The target is Cmr5, a bacterial protein associated with type III-B CRISPR systems: MRGVDKYLAKALEYITDNLSLFSKPGSSAIQKAYKGYVASFGTIVKQSGLLPAVVLFSKSSEDDENTRRGDASKRPIVNAIYAMLQSETNLVDAEDQPDLVSFAQAHQNSSLARREVIYAAIALKLAMRTFEIEK

The starting binder is a nanobody of 119 residues: QVQLQESGGGLVQAGGSLRLSCAASGSTSIFAVMGWYRQAPGKLRELVAAIFNDGFILYADSVKGRFTISRDNAKNTVYLQMNSLKAEDTAVYYCNAILISPGKFGRYWGQGTQVTVSS

Backbone model:
Amino acid sequence: MRGVDKYLAKALEYITDNLSLFSKPGSSAIQKAYKGYVASFGTIVKQSGLLPAVVLFSKSSEDDENTRRGDASKRPIVNAIYAMLQSETNLVDAEDQPDLVSFAQAHQNSSLARREVIYAAIALKLAMRTFEIEK
Amino acid sequence: QVQLQESGGGLVQAGGSLRLSCAASGSTSIFAVMGWYRQAPGKLRELVAAIFNDGFILYADSVKGRFTISRDNAKNTVYLQMNSLKAEDTAVYYCNAILISPGKFGRYWGQGTQVTVSS
């Protein structure tokens, strides 16, 4: 758990400061889908690698589907992970890696980067335990 | 102004036990996370145990099975029962609490309590 603990406080802070990105309009509850999304992201990173997971989770929000009536975008997960890595590690070169996709491309063969992303995802999932979840 | 006050530290022989307490004042809200960190001389501060407002618990591998964290939400207090103490458990132990409320995030630390385990 040593790696997860360095991300936990930042995960809590990020969700607190950006709660509207995880909620439906007018709600202070995190949309139920986000628990599943974070768990799925972490599993895909473990099983398929960092870059495949990041690309999969980044492309679903690029379609600008405007959430076919409330479908939750996965982009808040990607953005939260990036912010956590930028805050808690020295791995992010923000000029060359302005988002998680570019980070993953630069580190696609790095077992360290893969491990840190997994820790960040676990911390993000744990942090959600402290917030109200949509029924 | 949230304040955390640790107690229960001291000197104990290896194999012995101590119970740490940390009482929070200045807030009526339930803390999202309460926990214990420790720092030995010349080492980085490390998580020992954390307990979430829903009762979920994390332990450092080095203390699992020997230490037990608990909380009393009515008293805004977190406890650490430390059994089978070893020399390597010698450190300053810090209480930590995280408060989340609408528009507000706070992370708070106690001043620390010394735990010394003699062989």

The site spans two helical stretches of the target. One carries Asp5, Leu8, Ala9, Leu12, Glu13, Thr16 and Asp17, and the other Leu126, Arg129 and Thr130, with Met1 and Phe131 in loops. The nanobody meets it mainly through its three variable loops, CDR1 to CDR3. Residues are numbered sequentially along each chain, with no antibody scheme.

Every structure and every effect on binding here is a computer prediction, and none has been measured. Each variant is built on and compared with the reference, the best design up to that point.

After F52D, the binder likely binds far more loosely. Its Phe52, in CDR2, rests against the target's Leu8, Leu126 and Thr130, whereas with aspartate no reliable complex emerges. Burying a charge against leucines is probably too costly. The starting design remains the reference.

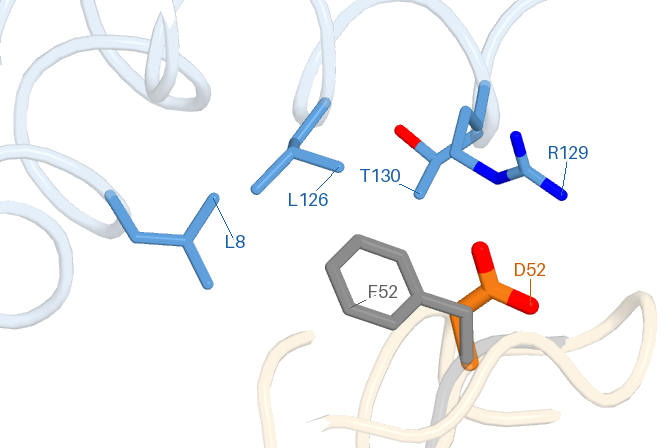
F52D, laid onto the earlier design's pose, beside target Leu8, Leu126, Arg129 and Thr130, with the old side chain gray, the new one orange and target residues blue. Throughout, dashed lines are the polar contacts of just the one model drawn; some don't hold up in repeat predictions, and the text doesn't count them.

Predicted binding under F52L is greatly improved. Leucine gives up the ring's contacts with target Leu8 and Leu126, keeps Thr130 and reaches Arg129. The binder's Asn53 now lies against Thr130 and hydrogen-bonds to its backbone, and Asp54 nestles against Arg129, although Ile100 loses target Leu12. A smaller hydrophobic side chain may let CDR2 settle closer. This variant becomes the reference.

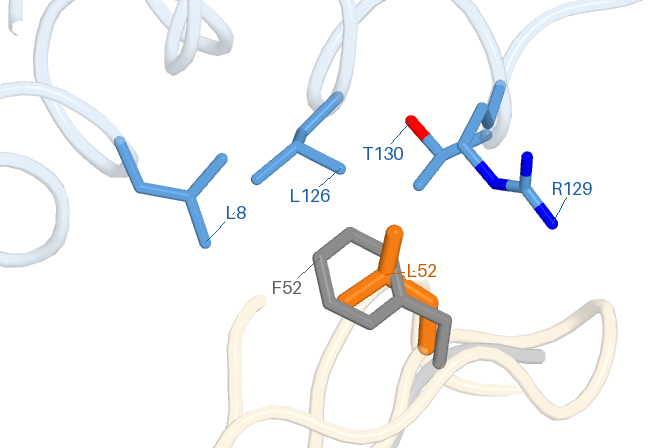
F52L with target Leu8, Leu126, Arg129 and Thr130.

The D54S variant is one to drop, with much weaker predicted binding. The binder's Asp54, also in CDR2, forms a salt bridge with target Arg129, which the neutral serine only grazes. Asn53 loses its hydrogen bond too, suggesting that the charge pair helps position the loop.

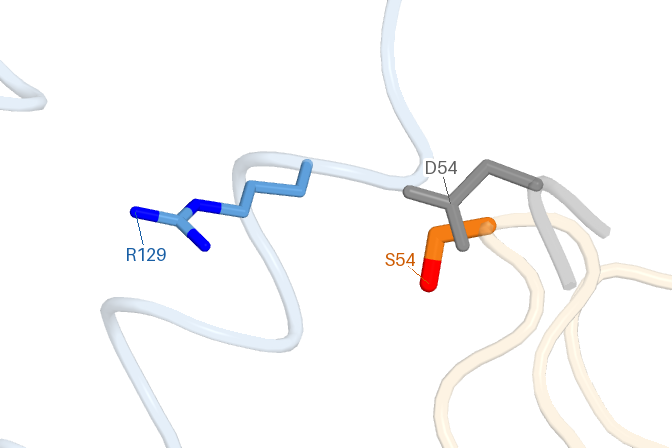
D54S with target Arg129.

In the variant combining V33I and I98Y, the binder's modelled hold on the target is stronger. In CDR1, Val33 only brushes target Leu8 and Leu12, while isoleucine, one carbon larger, sits firmly against both and against Thr130. In CDR3, Tyr98 covers target Ala9 and Leu12 as Ile98 does. Asp54 loses some close contact with Arg129 but keeps the salt bridge. Fuller coverage of the hydrophobic surface is a plausible cause, though the two swaps cannot be credited separately. Both enter the reference.

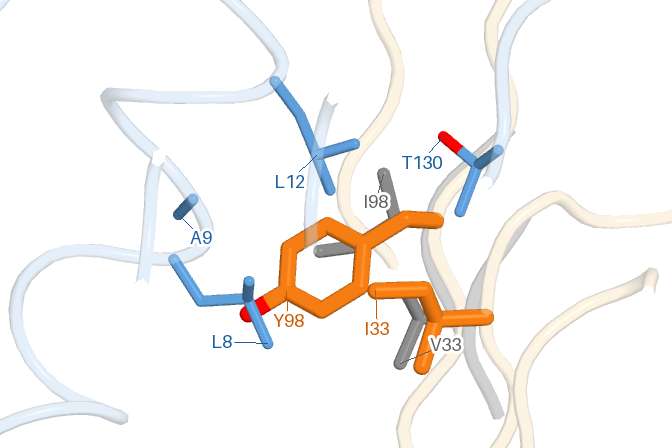
V33I and I98Y with target Leu8, Ala9, Leu12 and Thr130.

For predicted binding, I33T is very harmful. Threonine loses target Thr130 and merely skims Leu8 and Leu12, and the binder's Arg107 comes away from Ala9. Being shorter and more polar than isoleucine, it probably leaves the leucines poorly covered. Ile33 stays.

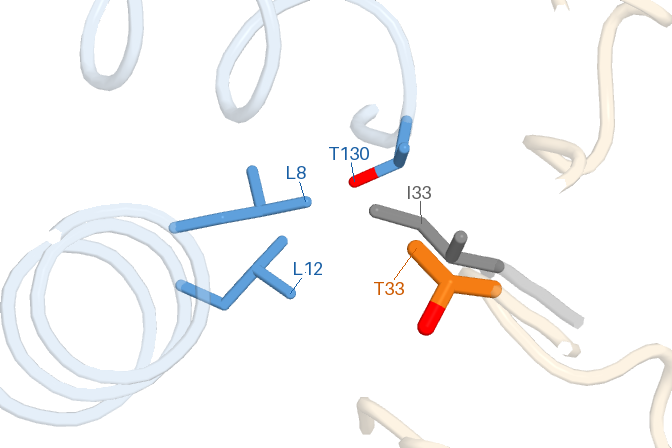
I33T with target Leu8, Leu12 and Thr130.

If A32G, I100L, G103R and R107M were made together, binding would probably be severely compromised. In the reference, the binder's Ala32 touches target Thr130, and Ile100 contacts Leu12, Thr130 and Phe131. Gly103 is barely within reach of target Thr16 and Asp17, and Arg107 leans on Ala9. The variant has no trustworthy bound arrangement, so the blame cannot be assigned among the four swaps. None is kept.

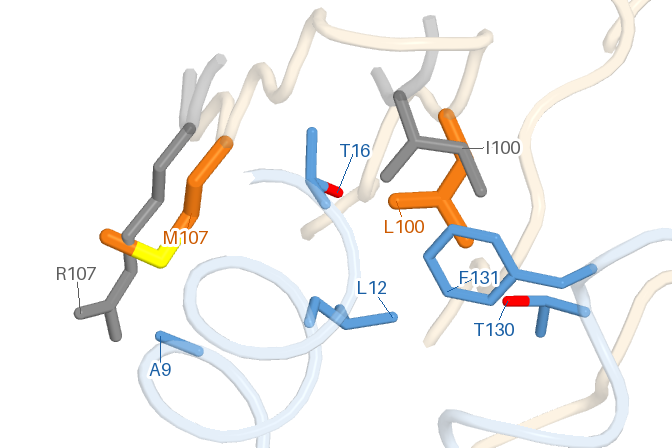
I100L and R107M with target Ala9, Leu12, Thr16, Thr130 and Phe131.

After L52M and G103K, the binder likely binds much less tightly. Met52 keeps leucine's contacts with target Arg129 and Thr130 and adds Leu126. Lys103 only grazes Thr16 and forms no salt bridge with nearby Asp17, while the binder's Ile33 loses Leu12. These modest shifts do not readily explain so large a loss, and the reference stands.

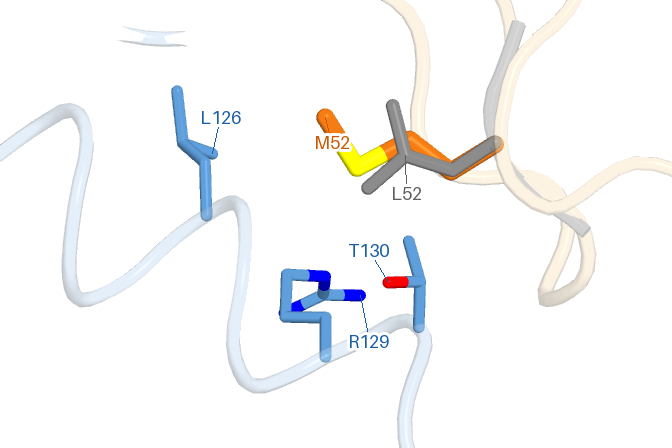
L52M with target Leu126, Arg129 and Thr130.

Binding under A32V with L52I is predicted to be badly impaired. The binder's Ala32 and Leu52 both touch target Thr130, and Leu52 also meets Arg129. With the swaps, no dependable placement is found. Valine and isoleucine both branch right next to the backbone, so either might crowd this spot. The pair is discarded.

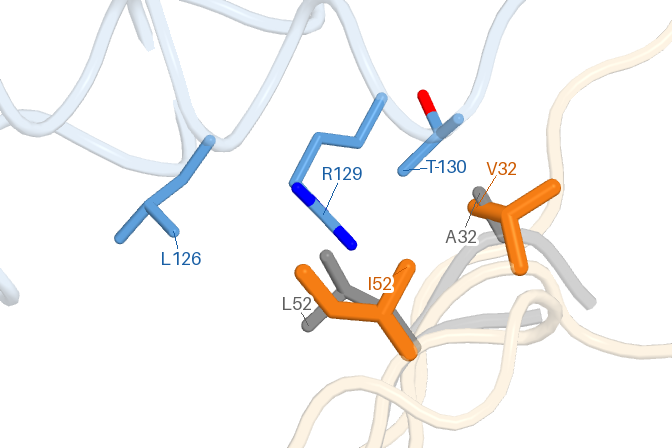
A32V and L52I with target Leu126, Arg129 and Thr130.

The variant carrying Y59F, Y98W, F105T and R107K is set aside, as it is expected to bind far worse. In the reference, the binder's Tyr59 hardly reaches target Met1, but Tyr98, Phe105 and Arg107 all meet Ala9. Tyr98 also covers Leu12, and Phe105 spans Leu12, Glu13 and Thr16. No convincing complex is modelled after the swaps. Enlarging one ring while removing another could spoil the fit of CDR3, though no single change is isolated.

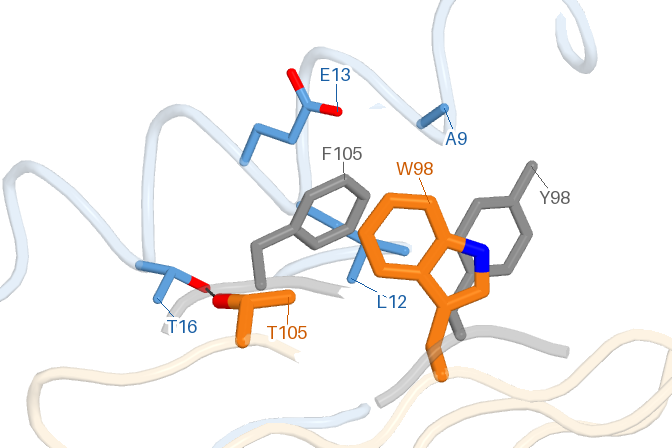
Y98W and F105T with target Ala9, Leu12, Glu13 and Thr16.

With I33L and Y98I, the binder's predicted hold is much weaker. Leu33 keeps target Leu8 and Leu12 but loses Thr130, while Ile98 meets Ala9 and Leu12 as tyrosine does. Elsewhere, the binder's Asp54 draws closer to Arg129, but Leu47 loses Met1, Ile100 loses Thr130 and Phe105 loses Ala9. The scattered losses suggest that side-chain shape at one or both positions affects how the whole binder sits. Ile33 and Tyr98 remain.

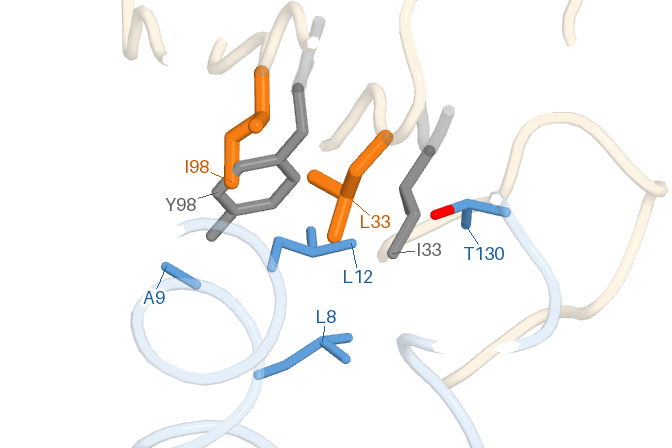
I33L and Y98I with target Leu8, Ala9, Leu12 and Thr130.

For modelled binding, the pairing of A32L and F105M is highly damaging, leaving no reliable picture of the complex. Leucine may be too large for the place Ala32 occupies against target Thr130. Flexible methionine may also be a poor substitute for the flat ring of Phe105, which lies across target Ala9, Leu12, Glu13 and Thr16. Either could be responsible, and neither is carried forward.

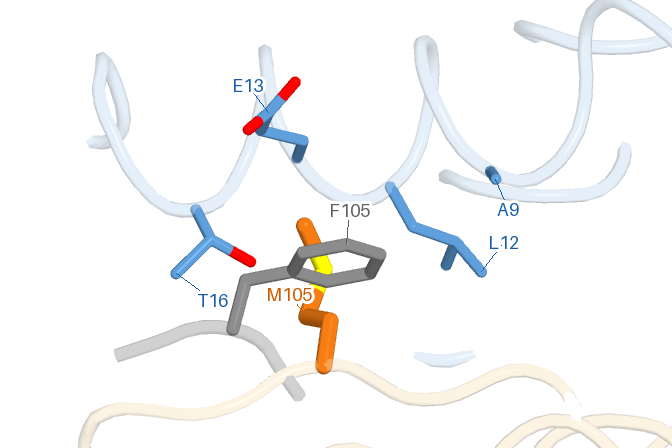
F105M with target Ala9, Leu12, Glu13 and Thr16.

If Y98E were made, binding would probably be greatly weakened. The binder's Tyr98 lies on target Ala9 and Leu12, and with glutamate the binder finds no well-defined position. A carboxylate presumably suits neither these nonpolar residues nor the acidic helix that bears them. Tyr98 is retained.

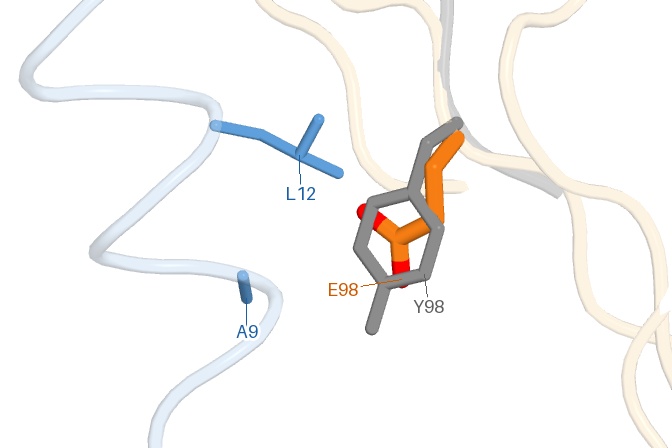
Y98E, laid onto the earlier design's pose, with target Ala9 and Leu12.

After L58A, the binder likely binds about as before. Its Leu58, in CDR2, touches target Met1 and Leu126, and alanine keeps only Met1. That contact with Leu126 therefore seems to contribute little. With nothing gained, the reference keeps its leucine.

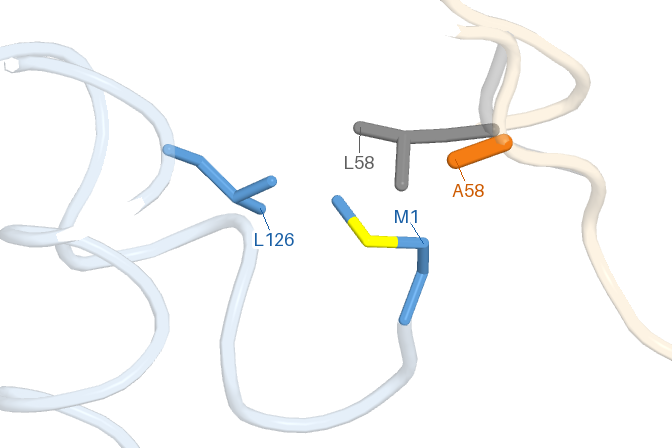
L58A with target Met1 and Leu126.

Predicted binding under S29G, F56L, I57P and I100V together is improved. Binder positions 29 and 57 have no lasting contact with the target before or after, though glycine and proline can alter loop shape. Leu56 keeps the phenylalanine's contact with target Arg129 but releases Leu126, which the binder's Leu52 picks up. Val100 keeps target Leu12 and Phe131, but both it and Ile33 lose Thr130. Asp54 again rests against Arg129. Slimmer side chains may let the loops seat better, but the gain belongs to the set, and all four swaps join the reference.

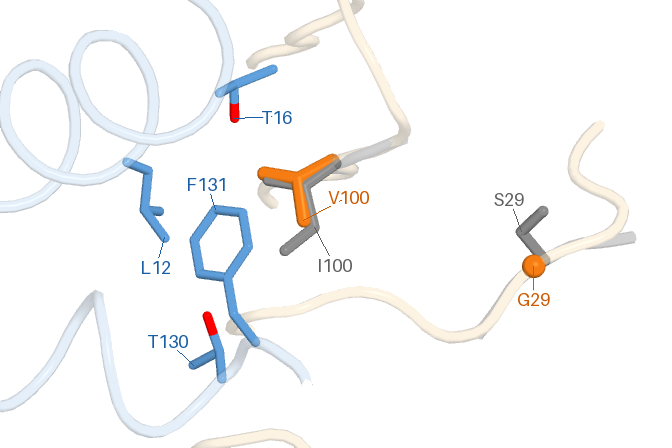
S29G and I100V with target Leu12, Thr16, Thr130 and Phe131.

The F105D variant is rejected, with far poorer predicted binding. The binder loses the ring that covers target Ala9, Leu12, Glu13 and Thr16, and places a negative charge close to Asp17. Lost packing and repulsion probably both contribute, outweighing a new contact between the binder's Ala32 and target Leu12.

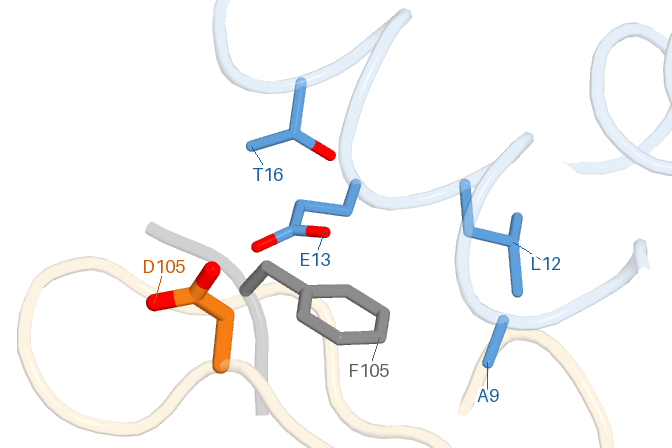
F105D with target Ala9, Leu12, Glu13 and Thr16.

The best design overall carries S29G, V33I, F52L, F56L, I57P, I98Y and I100V. It is predicted to bind far better than the start, with a confidently modelled interface: QVQLQESGGGLVQAGGSLRLSCAASGSTGIFAIMGWYRQAPGKLRELVAAILNDGLPLYADSVKGRFTISRDNAKNTVYLQMNSLKAEDTAVYYCNAYLVSPGKFGRYWGQGTQVTVSS

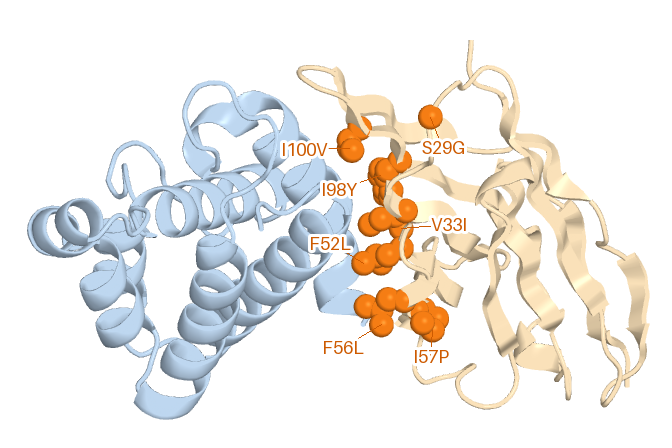
The final complex, with the target pale blue, the binder pale orange and side chains that differ from the start as orange spheres.

The predictions favor a binder that covers the target's Ala9 and Leu12 region with well-fitted hydrophobic side chains: isoleucine at 33, tyrosine at 98 and phenylalanine at 105, with valine at 100 reaching toward Phe131. Against the other helix they favor leucine at 52, an aspartate at 54 paired with target Arg129, and Asn53 bonded to the backbone of Thr130. Alanine at 32 is the safest choice, although its replacements appear only alongside other swaps, and position 58 tolerates a smaller residue.

They disfavor acidic side chains at 52, 98 and 105, a small polar one at 33, and loss of the charge at 54. Even exchanges between similar hydrophobic residues call for care, since this surface appears to select for shape as well as chemistry.